Design review of a minibinder against a vesicle-associated membrane protein

A tyrosine on a β-strand, set among other aromatic residues, marked the site on the target, a eukaryotic vesicle-associated membrane protein.

Target sequence: MSIIYALVAKGSVILAEYTNSSGNFTTVTEAILEKIPPNNSKLTYVYDRYLFHYICEDGLTYMCMADDSFGRRIPFAFLQDIKERFLTQYSRESALSAQVPYAMNEFSKTIAKQMEYYSTNPEADRIKQVQGEIEQVKDVMVHNIGESCSMIPKVF

Starting binder sequence: NHQEEEERRLMEIYSMLLHILYQIAKQQGASPKEFLKEVEKYAKKMPPKYRKDFKKLAKKLLSQ

Co-folded model of the target and the binder:
């Protein structure tokens, strides 16, 4: 399983992001961010073998894109860890006051380190789940785009 | 070659964007007209050569 891309945002404003892929997924994640309702929630959107997971909590969104090899437990453990680290380094007030994209992009180094950790350690979700995070993972709504997923346009 | 591969990756990104927009629209109870309005918004943000196929795929999704 691989976590490919992650970000922290205030509404549709990306505060920090990191990807280990040559693909530019920002277009897709910005569209998701524009459509997320403001209430606290955890959700997964599915496109082919890729899953887009997010935690929206008290005005901040933590989102990642991962392949579907291990399901959703490791990605949500990763997002919970990123949330905790982000709020240790920045106050929620300072993050919500940010006015420009990438205002906290030095955090991308932390995203990259934890992304590598959670992508290479299949036990990471079990450690996190012992701390009671299992209840939150069970409440995540899964949205499948059905049988028409992963159609590459024939413009090629 | 790099140009063909980069173009294929970009096409995959636009396909992904469209399918995600469709699933969000379904989740939020949007009408087909509301979905197509969102599709047009994102089509205007992409290079012109992809716009026709992006909109064509959107109409195909609605017909399923």
């Amino acid at each position: 399983m691989s976590i490919i891309y992650a970000l922290v945002a205030k509404g549709s404003v990306i505060l920090a992001e990191y990807t280990n892929s040559s693909g530019n997924f920002t277009t897709v994640t910005e569209a998701i961010l524009e459509k997320i309702p403001p209430n606290n929630s955890k959700l997964t959107y599915v496109y082919d073998r890729y899953l887009f997971h997010y935690i929206c909590e008290d005005g901040l969104t933590y989102m990642c894109m991962a392949d579907d090899s291990f399901g959703r437990r490791i990605p949500f453990a990763f997002l919970q860890d990123i949330k905790e680290r982000f709020l240790t380094q920045y106050s929620r007030e300072s993050a919500l006051s940010a006015q420009v994209p990438y205002a906290m992009n030095e955090f991308s180094k932390t995203i990259a380190k934890q992304m590598e950790y959670y992508s290479t350690n299949p036990e990471a979700d079990r450690i996190k789940q012992v701390q009671g995070e299992i209840e939150q993972v069970k409440d995540v709504m899964v949205h499948n785009i059905g049988e028409s997923c992963s159609m590459i346009p024939k413009v090629f | 070659n790099h140009q063909e591969e980069e173009e294929r990756r970009l096409m995959e990104i636009y396909s992904m964007l469209l399918h995600i927009l469709y699933q969000i629209a379904k989740q939020q109870g949007a009408s087909p007209k509301e979905f197509l309005k969102e599709v047009e918004k994102y089509a205007k943000k992409m290079p012109p050569k992809y716009r026709k196929d992006f909109k064509k795929l959107a109409k195909k999704l609605l017909s399923q």

The 64-residue binder had three helices. The first lay against that tyrosine, target Tyr47, and its neighbors, the second met the target helix bearing Glu34 and Lys35, and the third reached the target's C-terminal stretch. All structures and binding changes here were computed, not measured. Each candidate was compared with the parent sequence, the best design up to that point.

1. L18A, Q27E, E40K and L57E together gave a large predicted loss. Binder residue 27 traded packing and hydrogen bonding with target Tyr45 for a hydrogen bond to His143, while the other mutated positions had little or no target contact. The pose shifted and binder Ile20 left target Phe52, but no single mutation could be blamed.

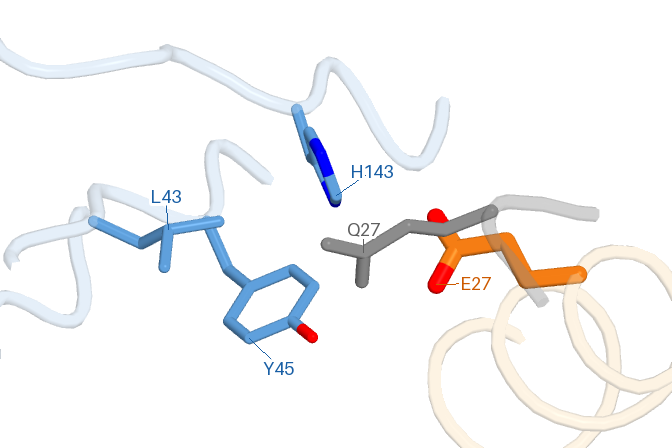
Q27E with target Leu43, Tyr45 and His143, showing the old side chain in gray, the new in orange and target residues in blue. Dashes in these pictures mark polar contacts in a single prediction; a bond that most other predictions lack is treated as absent in the text.

2. Y22F left predicted binding about the same. Binder Tyr22 had no steady partner, whereas phenylalanine rested against target Phe156 in a shifted pose, with no evident benefit.

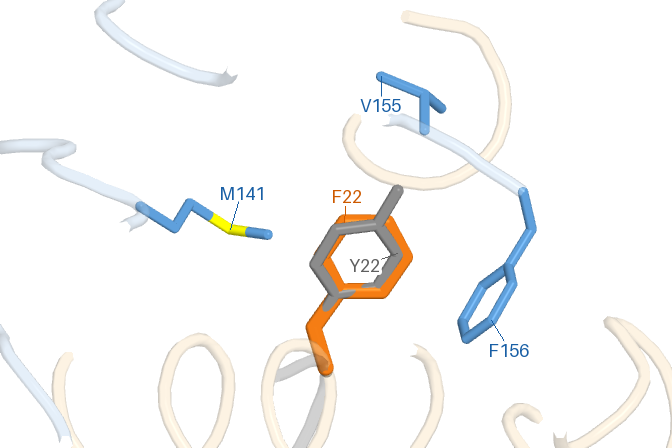
Y22F with target Met141, Val155 and Phe156, the old binder overlaid on the new pose.

3. R9N was computed to be roughly neutral. Binder Arg9 had only grazed target Ser22, and asparagine hydrogen-bonded to target Arg49 instead. Elsewhere, binder His19 lost its packing with target Ile145.

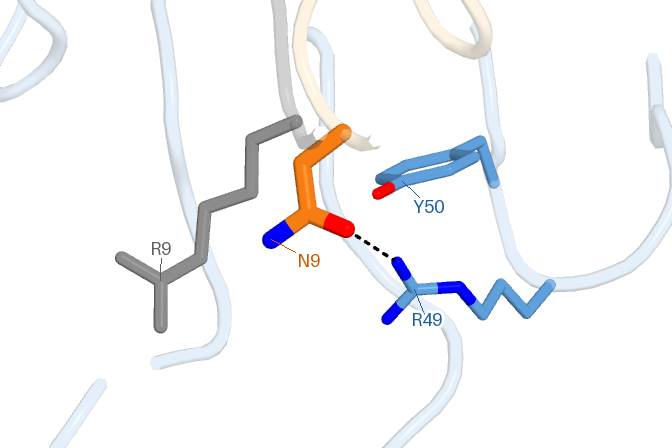
R9N with target Arg49 and Tyr50, the old binder overlaid on the new pose.

4. With L17I, Q23P, Q27I and K41G, predicted binding was far weaker. The original residues had contacted target Val28, Glu34, Tyr45 and Ile145, but the candidate could not be placed reliably. Proline and glycine both tend to destabilize helices, a plausible cause that was not isolated.

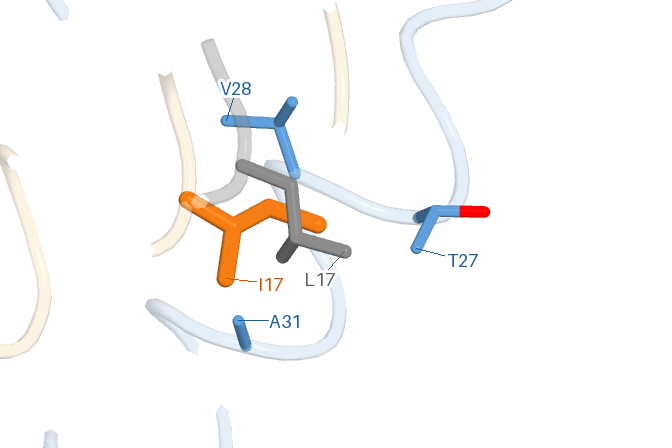
L17I with target Thr27, Val28 and Ala31.

5. H19M, Q23M, Y42F and D53E made little predicted difference. Binder Met19 added target Ile152 to its partners, while binder Met23 kept target Ile145 but lost Tyr45. Binder Phe42 exchanged target Ala31 and a hydrogen bond to Glu34 for Val28, and residue 53 left target Val155. Gains and losses may have canceled.

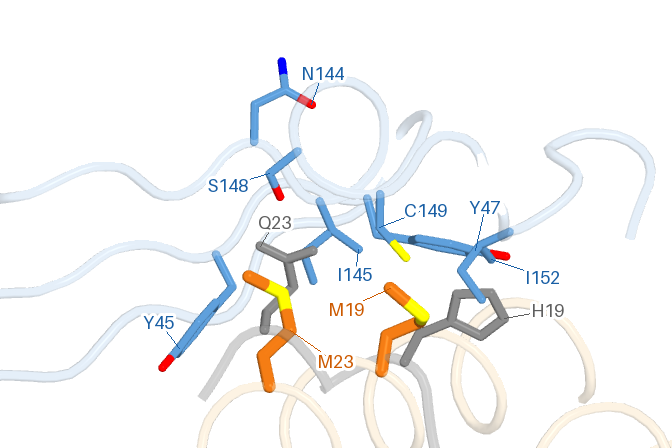
H19M and Q23M with target Tyr45, Tyr47, Ile145 and Ile152.

6. I13L was computed to be unfavorable. Binder Ile13 had leaned on target Phe25, and leucine kept that contact while adding target Ile4 and Tyr50. The contacts did not explain the loss, though isoleucine's shape may have fitted better.

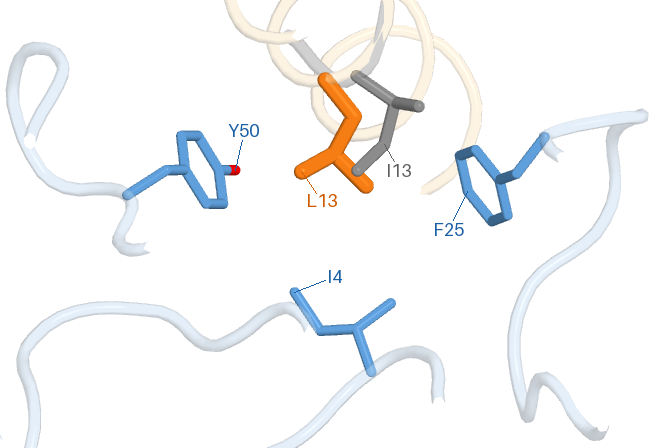
I13L with target Ile4, Phe25 and Tyr50, the old binder overlaid on the new pose.

7. R9I, L17R, Y42F and L57E produced a large predicted loss. No dependable pose emerged. Binder Leu17 had sat against target Val28, a nonpolar surface that would probably suit a charged arginine poorly, although the other mutations may have contributed.

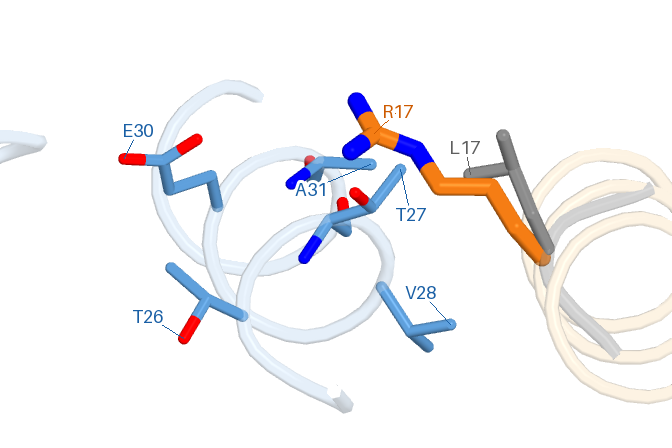
L17R with target Thr27, Val28, Glu30 and Ala31, the candidate overlaid on the parent's pose.

8. I13T made predicted binding far weaker. Threonine lost the binder's contact with target Phe25 at this position and only brushed target Asn24 and Val28. It branches like isoleucine but is smaller and polar, suggesting that nonpolar bulk mattered here as well as shape.

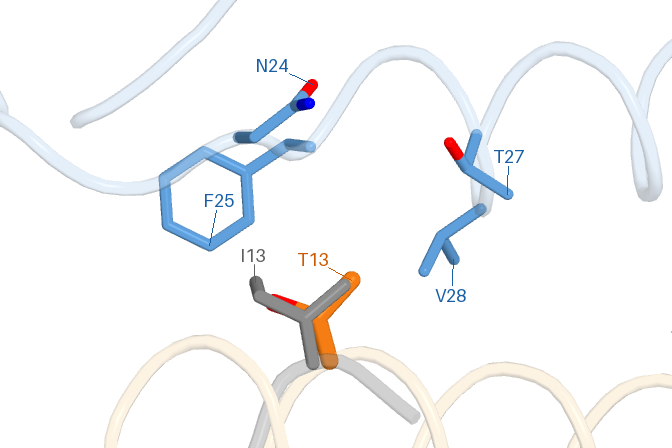
I13T with target Asn24, Phe25, Thr27 and Val28.

9. M11R, M16Q, Q23E and L57A were computed to be strongly unfavorable. Binder Met16 had filled a pocket of target Phe25, Val28, Tyr47, Tyr50, Phe52 and Met65, and binder Met11 had touched target Phe156. Polar replacements plausibly suited these hydrophobic surfaces badly, but the pose was too uncertain to assign new contacts or a cause.

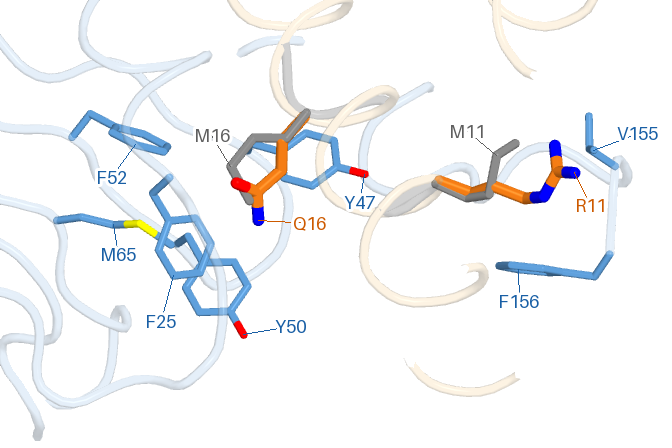
M16Q and M11R with target Phe25, Tyr47, Phe52 and Phe156, the candidate overlaid on the parent's pose.

10. Q27Y gave a predicted gain. Binder Gln27, near the end of the first helix, had packed against and hydrogen-bonded to target Tyr45. In a shifted pose, tyrosine lay against target Leu43 instead, and its broad ring may have covered this nonpolar part of the strand better. This candidate became the parent sequence.

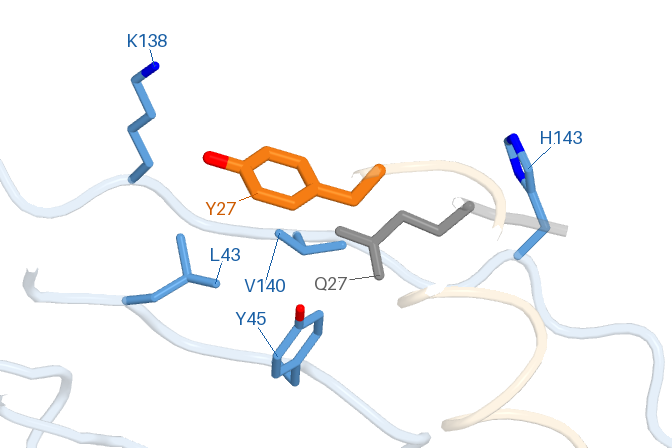
Q27Y with target Leu43, Tyr45, Val140 and His143.

11. With Y22F, P32A, K41R and L61Y, predicted binding was stronger. On the binder's third helix, Tyr61 kept leucine's contact with target Cys149, hydrogen-bonded to its backbone and also reached target Ser148. Binder Arg41 preserved the salt bridge to target Glu34, positions 22 and 32 had no steady partners, and binder Glu12 replaced Ser15 in hydrogen bonding to target Tyr47. Tyrosine's mix of ring and hydroxyl may have suited the target loop, but its effect was not isolated. All four mutations entered the parent sequence.

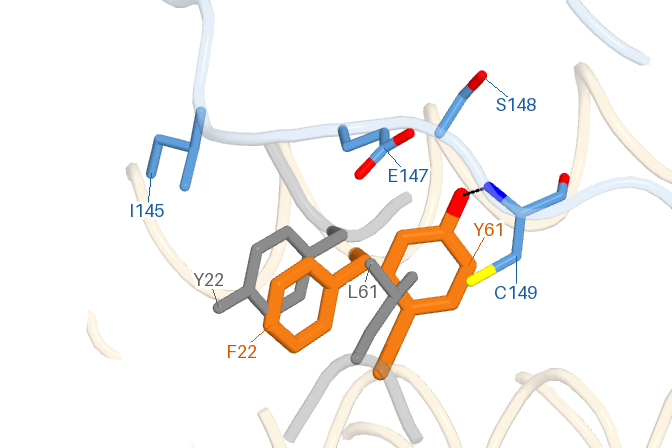
L61Y and Y22F with target Ile145, Glu147, Ser148 and Cys149.

12. M16V brought a large predicted loss. In a different pose, binder Val16 retained target Tyr47 and Tyr50 and met Met65, but lost Phe25, Val28 and Phe52. The short, β-branched side chain probably could not fill the pocket as methionine had.

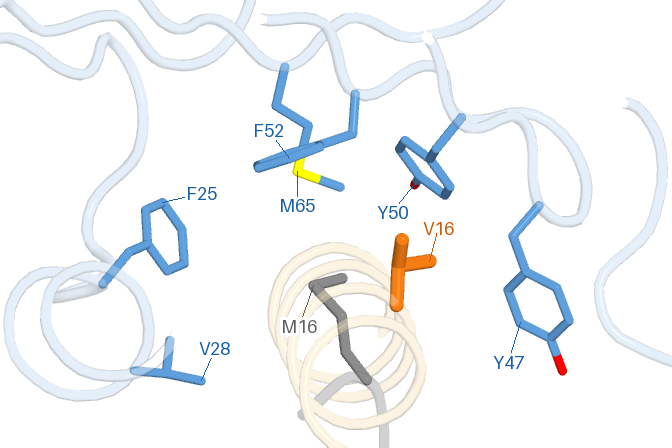
M16V with target Phe25, Val28, Tyr47, Tyr50, Phe52 and Met65.

13. S15A, M16F, H19F and Y61L were computed to be highly unfavorable. The pose changed, and binder Phe16 lay mainly along the target's strands, away from Phe25 and Val28. Binder positions 15, 19 and 61 lost their hydrogen bonds to the backbone of target Met151, Val46 and Cys149, respectively. Either the rigid ring in the pocket or those missing bonds could have mattered.

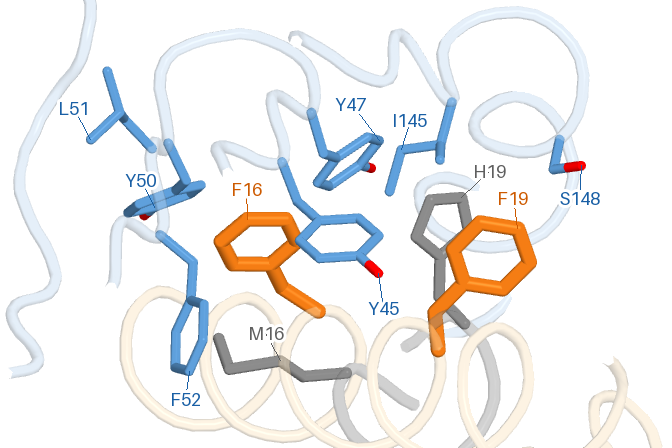
M16F and H19F with target Tyr45, Tyr47, Tyr50, Phe52 and Ile145.

14. R9E left predicted binding essentially unchanged. Binder Arg9 had hydrogen-bonded to target Ser22 in this parent sequence, and glutamate found no steady partner. Neither that bond nor the positive charge appeared important.

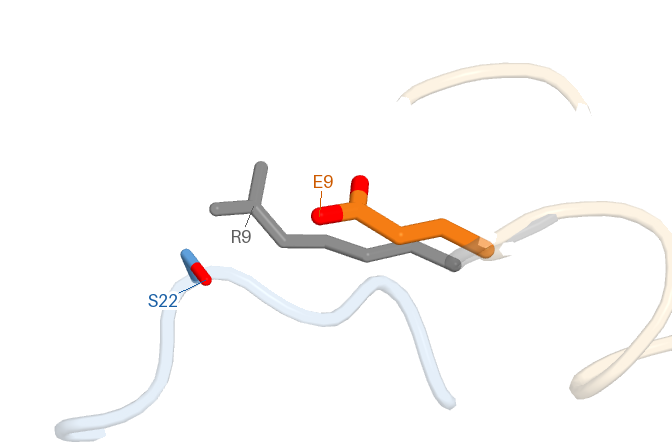
R9E with target Ser22.

15. M16L, I24L, Y42I and F54W were computed to be about neutral. In a different pose, binder Leu16 held target Tyr47, Tyr50 and Phe52 and added Leu51, but lost Phe25 and Val28. Binder Leu24 lost target Tyr45. Binder Ile42 and Trp54 both moved onto target Val28, perhaps compensating, so leucine alone was not shown to match methionine. The parent sequence was retained.

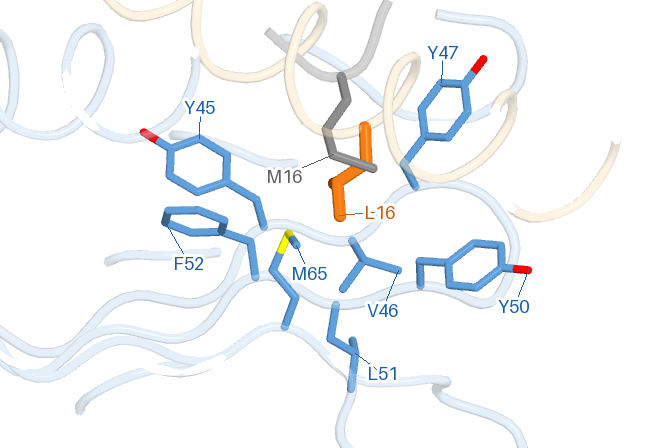
M16L with target Tyr47, Tyr50, Leu51 and Phe52.

16. After I13Y, S15F, H19L and Q23L, predicted binding was much weaker. The first helix sat differently, with binder Leu23 against target Phe25, Val28, Phe52 and Met65, and binder Tyr13 over by target Tyr45 and Ile145. Hydrogen bonds from binder positions 15, 19 and 23 disappeared, suggesting that these polar residues had helped align the helix, though none was tested alone.

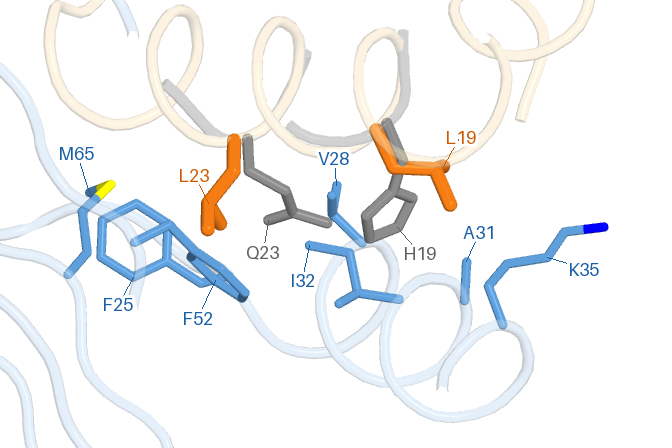
Q23L and H19L with target Phe25, Val28, Ala31, Ile32 and Phe52, the old binder overlaid on the new pose.

The best design was candidate 11, carrying Y22F, Q27Y, P32A, K41R and L61Y. Its interface was modeled with confidence, and its predicted binding was far stronger than that of the starting binder.

Final binder sequence: NHQEEEERRLMEIYSMLLHILFQIAKYQGASAKEFLKEVERYAKKMPPKYRKDFKKLAKKYLSQ

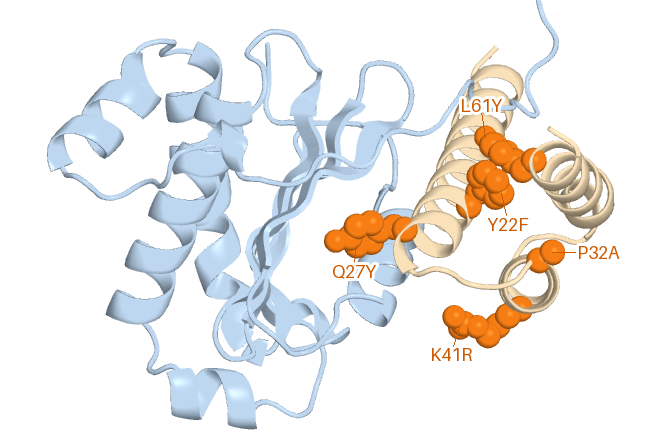
The final complex, with the target in pale blue, the binder in pale orange and side chains that differ from the start as orange spheres.

Against this target, the predictions favored a helix with a closely fitted hydrophobic face. Its best-supported residues were a flexible Met16 in the target's aromatic pocket, Ile13 against target Phe25, and an aromatic Tyr27 beside target Leu43. Binder Leu17, Ile20 and Ile24 continued that face over target Val28 and Ile32. With less certainty, the predictions favored polar binder residues at 15, 19 and 23 and tyrosine at 61, all hydrogen-bonding to target backbone. The best design also kept a positive residue at 41 facing target Glu34, while binder position 9 tolerated changes in charge. The predictions disfavored valine at binder position 16 and leucine or threonine at 13, as well as combinations that put proline or new charges into the contact face of the first helix.